Editing a minibinder against a DUF7718 protein

The target is a DUF7718 domain-containing protein from Chloroflexota.

Target sequence: MTEREFLIYLDPETRLCRYRHYHVSDGKEITEFRIQLEVLVKGEWYAVVRYDTAHGTPHRDILHPNGEQTKDWFEGYSVADVLTIGQSDIMENWPSYRDRFIKEMKK

Starting minibinder: RKIIAFVERDDSTNTIRLYFYSSKNGKQAVVIDFRFSKGEDQDDLYKFLKELMKKYVSRASSDDDDEEDAAKAFKELIEAIIKYLRR

Structure prediction before any mutation:
Amino acid sequence: MTEREFLIYLDPETRLCRYRHYHVSDGKEITEFRIQLEVLVKGEWYAVVRYDTAHGTPHRDILHPNGEQTKDWFEGYSVADVLTIGQSDIMENWPSYRDRFIKEMKK
Amino acid sequence: RKIIAFVERDDSTNTIRLYFYSSKNGKQAVVIDFRFSKGEDQDDLYKFLKELMKKYVSRASSDDDDEEDAAKAFKELIEAIIKYLRR
Repeated sequence: MTEREFLIYLDPETRLCRYRHYHVSDGKEITEFRIQLEVLVKGEWYAVVRYDTAHGTPHRDILHPNGEQTKDWFEGYSVADVLTIGQSDIMENWPSYRDRFIKEMKK
Repeated sequence: RKIIAFVERDDSTNTIRLYFYSSKNGKQAVVIDFRFSKGEDQDDLYKFLKELMKKYVSRASSDDDDEEDAAKAFKELIEAIIKYLRR
């Protein structure tokens, strides 16, 4: 059983946006994970979107500055498939997630 | 506009850090901090990252000052690292 965690700055020149990754593997397959996009605003890091396996079923949380969140459940998907979906979503769409979150902060 | 990537390891903190930047203006980005699981061998990841670095250094020598190419190289680097770390 292995655990891996790492942090990748998606905007390496400015380091205001980062991908945080955690997973557990039993040597054959990934059994749990938590990945999220984080943005730095006014000196504080905020989670903006998260995919994880908490509560047994993989899901996505869309996070907002006011503390509200929207959950989207991936029933019937494997853990590995949702991890792939979430990584692709964050890697492709992080500028849009960042801009939405910042816009919501400003009202 | 040179792609530069290099790797540092710190055995005292059990971390490897990859630096990546796409400019000769001297800006240096901290890209990736790895924390290893108990008993995991840092040597394999270090060797993998050094081989990846060779690819991007060679690529920088052949391509000149394209910001699109630098962004593409960074995305490819990240994807390769994630693929390696998942398995």

All structures and binding effects here are model predictions, and experiments might show something different.

The first step made two edits to the starting binder, Asp33His in its third strand and Arg87Val at its tail. This variant was predicted to engage the target as tightly as the baseline, the best design so far. His33 kept the backbone hydrogen bond to target Leu7 and added packing against it, while Val87 formed a backbone hydrogen bond to target Arg4. Neither edit was kept.

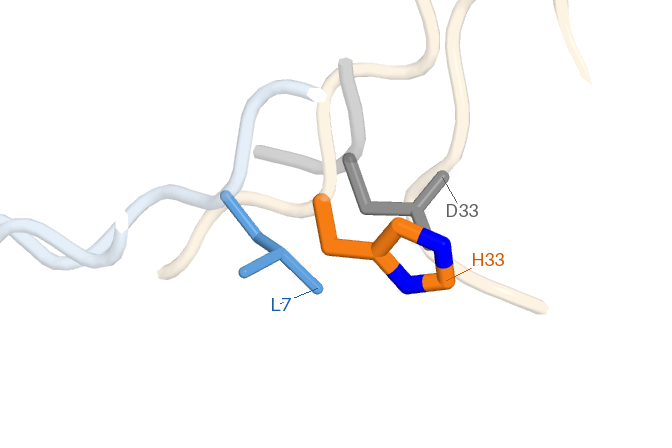
Asp33His beside target Leu7, with the old side chain in gray, the new one in orange and target residues in blue. Only one of the repeated predictions is pictured each time, with dashes for its possible hydrogen bonds; the description keeps to bonds found in a majority of the models.

Next came Phe20Tyr in the binder's second strand and Arg86Tyr in its second helix. Estimated affinity was lower than the baseline's, and both were dropped. Arg86 had lain against target Ile30 and Leu83 and hydrogen-bonded to Thr84, Gln87 and the Ala80 backbone. A rigid aromatic ring might fit that site poorly, but the variant could not be placed reliably, so this remained a guess.

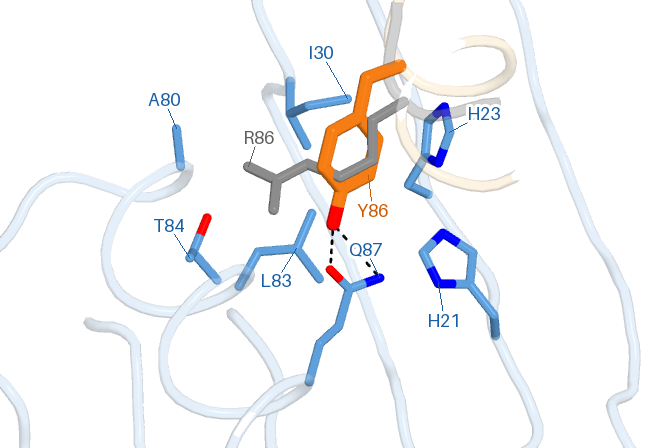
Arg86Tyr among target Ile30, Leu83, Thr84 and Gln87.

With Ile32Asn and Leu85Val, the expectation was binding on a par with the baseline. In the third strand, polar Asn32 left target Ile8 for Pro12. In the second helix, Val85 kept its packing on target Phe6 and its backbone hydrogen bond to Arg4, but no longer rested against Arg4. New contacts elsewhere, including a backbone hydrogen bond from binder Val31 to target Arg15, may have offset the losses. The baseline stood.

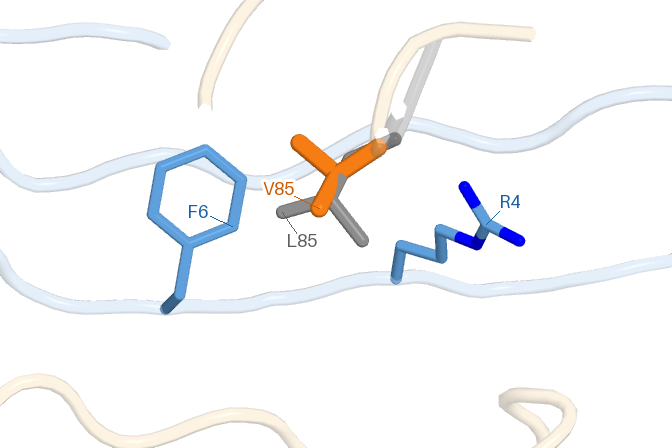
Leu85Val beside target Arg4 and Phe6.

The binder bearing Lys27Arg and Val31Gly was modelled as holding the target about as tightly as the baseline, and was set aside. Lys27, in a loop, had only grazed target Glu13, and Arg27 found no lasting partner. Val31 and Gly31 both merely brushed target Leu7, Ile8 and Tyr9, so there was probably little to lose.

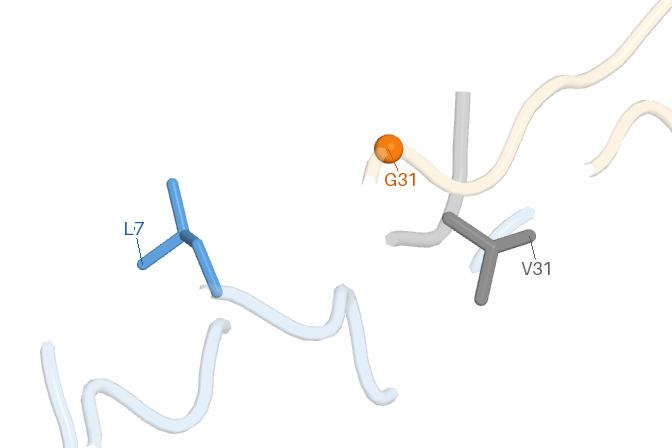
Val31Gly near target Leu7, with the old binder laid onto the new pose.

Phe34Thr, in the third strand, left estimated affinity close to the baseline's and was not adopted. The binder's ring had sat against target Phe6, whereas threonine made no persistent contact. That aromatic pairing was apparently dispensable in this design.

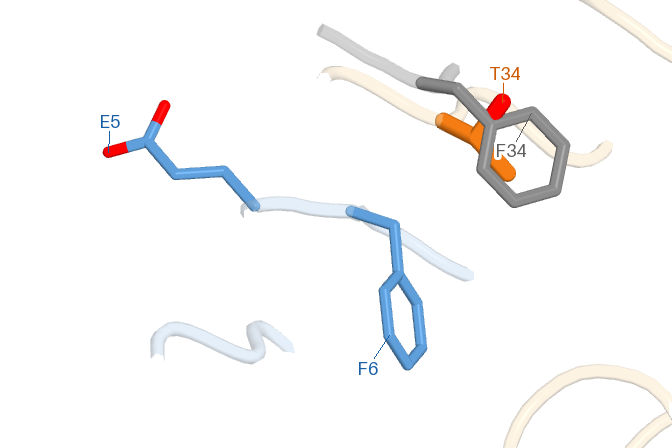
Phe34Thr near target Glu5 and Phe6.

The variant with Arg86Gln and Arg87Val was expected to bind as well as the baseline. Gln86 gave up much of arginine's network, but packed against target His21 and Ile30 and still hydrogen-bonded to target Gln87. Binder Val87 only skimmed target Arg4. A shorter, neutral polar side chain seemed sufficient at position 86, though the baseline did not change.

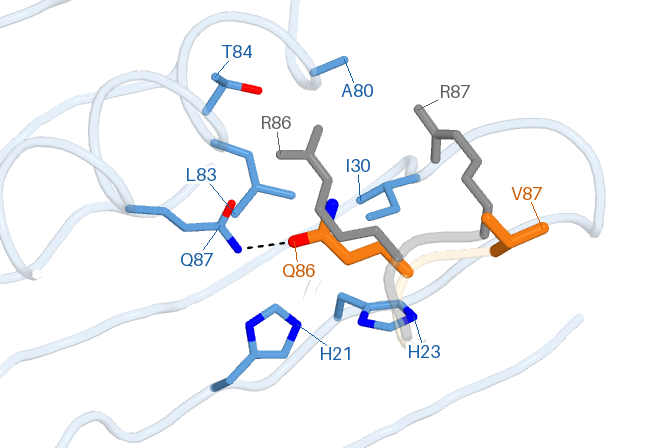
Arg86Gln and Arg87Val near target His21, Ile30, Leu83 and Gln87.

The next step paired Ala29Thr, in the third strand, with Glu40Phe, in a loop. The binder was predicted to engage the target about as tightly as before. Phe40 settled against target Arg4 and Phe6, and binder Lys38 gained a salt bridge to target Glu3. However, binder positions 29 and 74 both lost their packing on target Pro12. Gains and losses may have cancelled, and neither edit was retained.

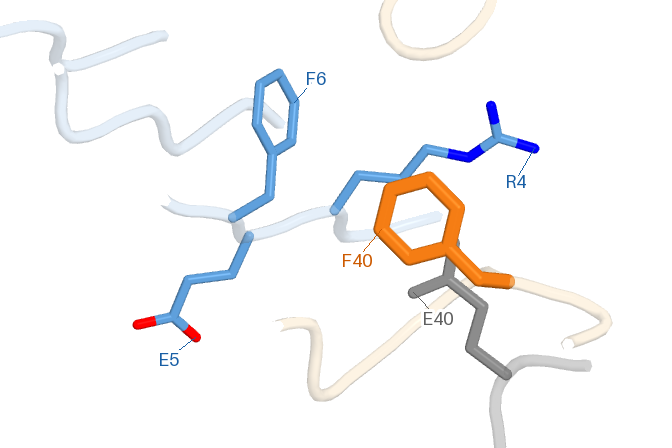
Glu40Phe beside target Arg4, Glu5 and Phe6, with the old binder laid onto the new pose.

For Gln28Asn with Leu85Ala, estimated affinity was higher than the baseline's. Loop residue 28 went from brushing target Arg15 to having no regular contact. Ala85 stopped packing on target Arg4 but preserved the backbone hydrogen bond to it and still reached Phe6. A small side chain may have let the helix sit more comfortably, but the contacts showed no clear gain and neither edit was tried alone. This pair became the baseline.

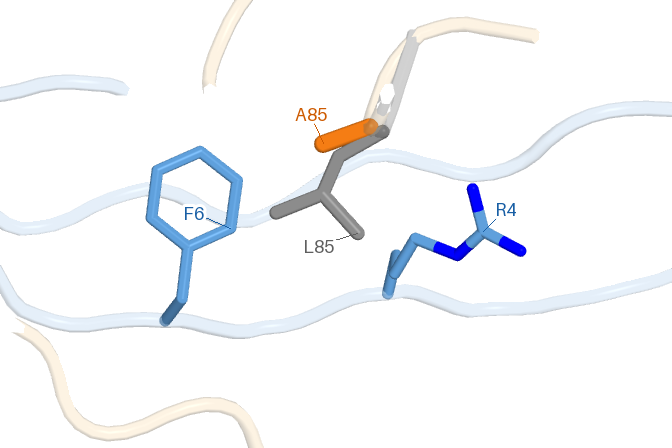
Leu85Ala beside target Arg4 and Phe6.

The Ile32Trp and Asp33Val variant was expected to bind less tightly than this baseline, and was discarded. Trp32 spread across target Leu7 as well as Ile8, and Val33 maintained the backbone hydrogen bond to Leu7. Meanwhile, binder Lys75 lost its salt bridge to target Glu92. The bulky indole may have nudged the binder's helix away, although the valine could also have contributed.

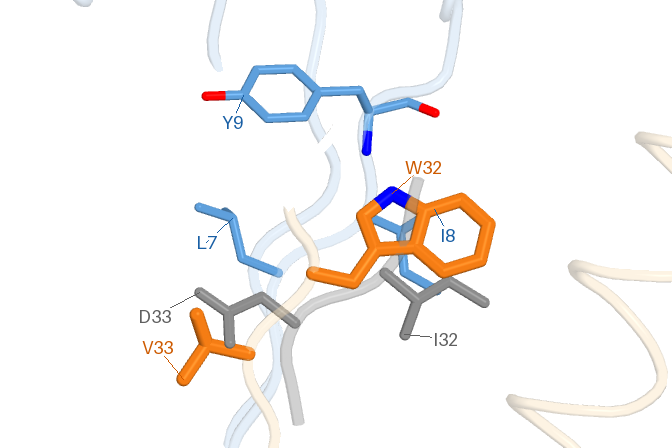
Ile32Trp and Asp33Val along target Leu7, Ile8 and Tyr9.

With Arg35Tyr, the binder was predicted to engage the target less tightly than the baseline. Both side chains packed against target Glu5, and the backbone hydrogen bond between the strands survived. Only arginine, though, could form the salt bridge to Glu5. Losing that positive charge was the likeliest cost, and Arg35 stayed.

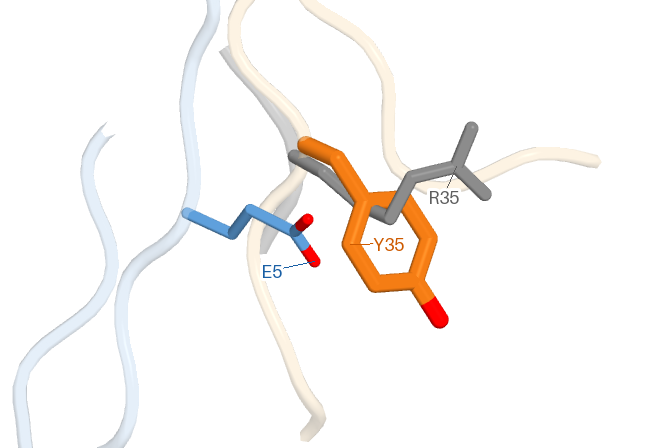
Arg35Tyr opposite target Glu5.

Ile32Val raised estimated affinity above the baseline's and was carried forward. Valine, one carbon smaller and well suited to a strand, still packed on target Ile8. Binder Ile78 lost its packing on target Met91, so the contacts alone did not explain the gain. Taken with the asparagine and tryptophan variants, it suggested that a compact hydrophobic side chain suited position 32.

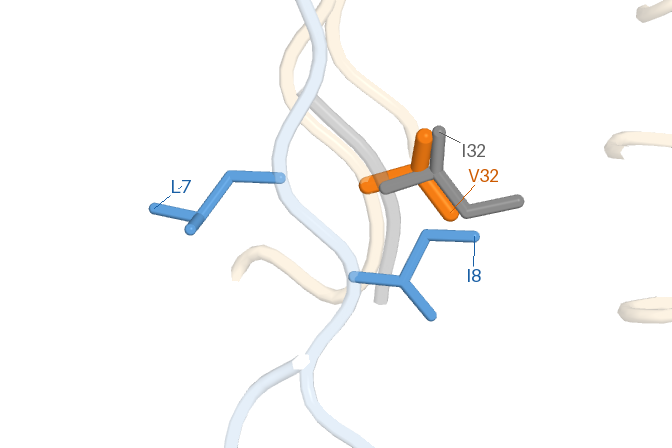
Ile32Val beside target Leu7 and Ile8.

Phe34Tyr together with Ala85Phe was expected to bind far less tightly than the baseline, and both were rejected. Tyr34 still lay on target Phe6, and Phe85 pressed against both Phe6 and Arg4, but binder Ile82 lost its hold on Phe6. The extra bulk plausibly crowded this patch. That fitted alanine's good showing at position 85, though the tyrosine's share was unknown.

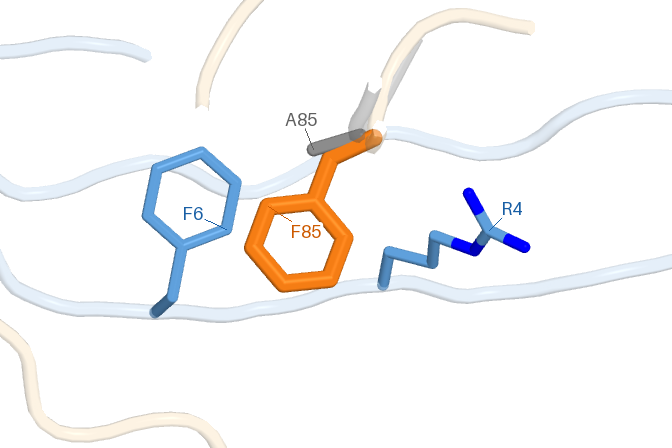
Ala85Phe beside target Arg4 and Phe6.

The binder bearing Ile78Tyr and Arg86Ile, both in the second helix, was predicted to engage the target far less tightly than the baseline. Tyrosine replaced a hydrophobic contact with target Ile8, and isoleucine removed a side chain that had hydrogen-bonded to target Thr84 and Gln87. Either could have hurt, but no trustworthy binding arrangement emerged to show how. Both were dropped.

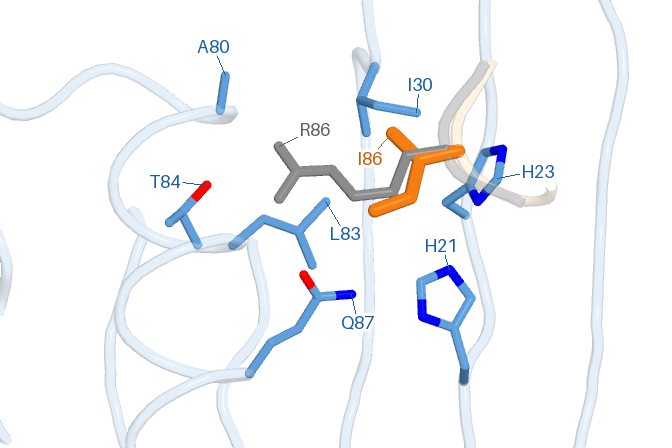
Arg86Ile among target Ile30, Leu83, Thr84 and Gln87.

For Phe34Ile with Arg35Glu, estimated affinity was far below the baseline's. Ile34 still met target Phe6, but Glu35 lost both the salt bridge and the backbone hydrogen bond to target Glu5. The binder shifted, breaking its Asp33 backbone bond to target Leu7 and its Lys75 salt bridge to target Glu92. Repulsion between the glutamates was a likely cause, and the baseline was unchanged.

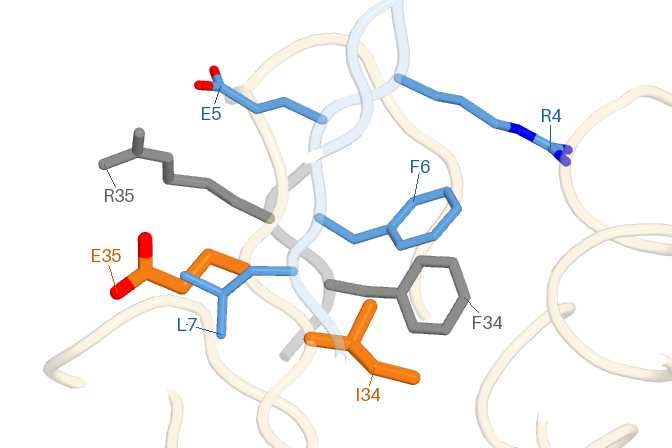
Phe34Ile and Arg35Glu along target Arg4, Glu5, Phe6 and Leu7.

The variant with Phe74Trp and Arg86Ser, both in the second helix, was expected to bind far more tightly than the baseline. Trp74 kept the packing on target Pro12 and added a hydrogen bond to the Tyr9 backbone, which an indole NH can donate and phenylalanine cannot. Ser86 retained only the hydrogen bond to target Gln87. Elsewhere, binder Arg1 formed a salt bridge with target Glu13, Phe20 packed against that same glutamate, and binder Ile81 reached target Ile8. The edits could not be credited separately, and together they became the baseline.

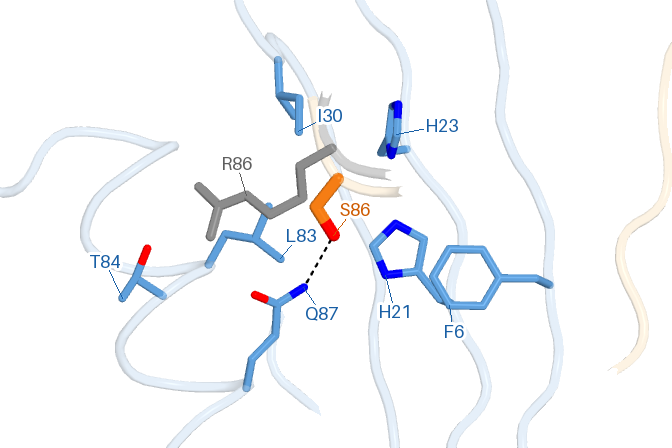
Arg86Ser near target His21, Ile30, Leu83 and Gln87.

With Ile82Leu, in the same helix, the binder was modelled as engaging the target as tightly as the baseline. Leucine stayed against target Tyr19, Gln87 and Met91 while trading Ile8 for Phe6. This largely hydrophobic site seemed to accept either shape, and isoleucine was retained.

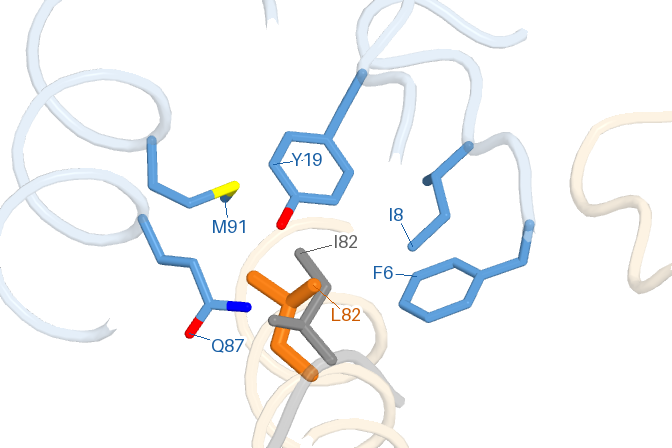
Ile82Leu among target Phe6, Ile8, Tyr19, Gln87 and Met91.

Combining Glu40Phe with Ile82Leu gave an estimated affinity far lower than the baseline's. Phe40 and Leu82 both packed on target Phe6, and the binder moved. It lost its contacts with target Glu13, and its Arg17 came near the like-charged target Arg15. Each edit had been tolerated earlier, Glu40Phe in a different background, so competition for room around Phe6 was one possible explanation. The pair was not kept.

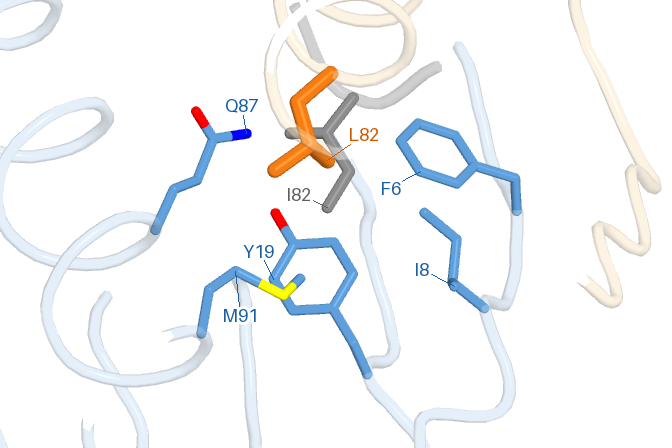
Ile82Leu, in the Glu40Phe variant, among target Phe6, Ile8, Tyr19 and Met91.

The Arg35Glu and Ile82Leu variant was expected to bind far more weakly than the baseline, and was discarded. The strand slid along the target, so that Glu35 paired its backbone with target Leu7 instead of Glu5 and formed a salt bridge to Arg15. Leu82 lacked isoleucine's packing on target Ile8 and Tyr19, and the contacts with target Glu13 vanished. Since Ile82Leu alone had been neutral, the charge reversal was the main suspect.

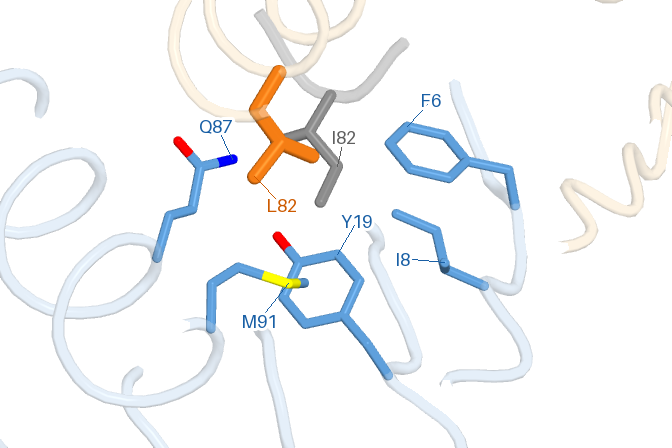
Ile82Leu, in the Arg35Glu variant, among target Phe6, Ile8, Gln87 and Met91.

The binder bearing Val30Leu and Arg35Glu, both in the third strand, was predicted to engage the target far less tightly than the baseline. Binder position 30 went from grazing target Tyr9 and Arg15 to no consistent contact, and Glu35 lost the backbone hydrogen bond to target Glu5. As in the other Arg35Glu variants, an acid seemed unable to stay paired opposite Glu5. Neither edit was kept.

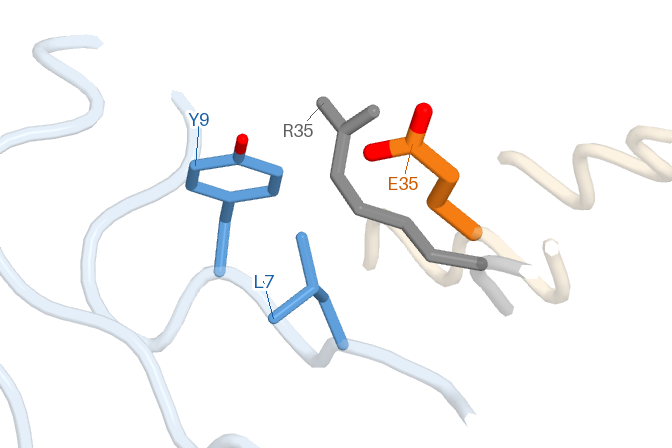
Arg35Glu near target Leu7 and Tyr9, with the old binder laid onto the new pose.

The best design overall carried Gln28Asn, Ile32Val, Phe74Trp, Leu85Ala and Arg86Ser. It was predicted to bind far more tightly than the starting binder, with a confidently modelled interface.

Final minibinder: RKIIAFVERDDSTNTIRLYFYSSKNGKNAVVVDFRFSKGEDQDDLYKFLKELMKKYVSRASSDDDDEEDAAKAWKELIEAIIKYASR

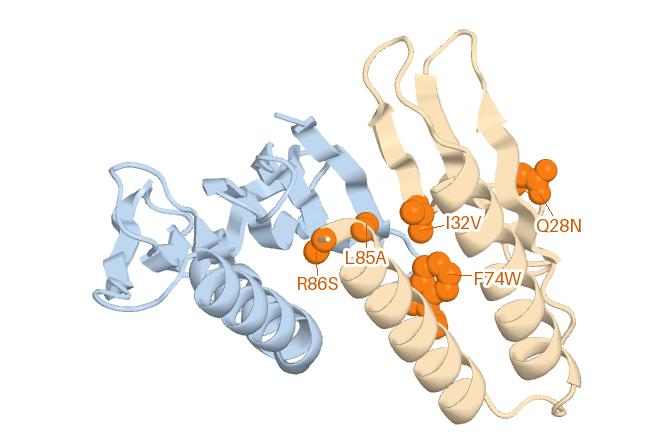
The final complex, with the target in pale blue, the binder in pale orange and side chains that differ from the start as orange spheres.

The predictions favored a binder that paired its strand with the target's, through backbone hydrogen bonds from binder positions 31, 33 and 35 to target Tyr9, Leu7 and Glu5. Along that strand, they preferred a compact valine at 32 against target Ile8 and a positive arginine at 35 opposite target Glu5.

On the binder's helix, they favored tryptophan at 74, meeting target Pro12 and the Tyr9 backbone, and aliphatic side chains at 78, 81 and 82 around target Ile8 and Met91. Small residues did best at the helix's end, with alanine at 85 against target Phe6 and polar serine at 86 bonding to target Gln87. Those two and the tryptophan arrived in paired edits, so their individual worth was less certain. Binder Lys75 and Arg1 complemented target Glu92 and Glu13.

The predictions argued most consistently against an acid at binder position 35. With less certainty, they also disfavored large rings at 32, 78 or 85, tyrosine or isoleucine at 86, and crowding around target Phe6.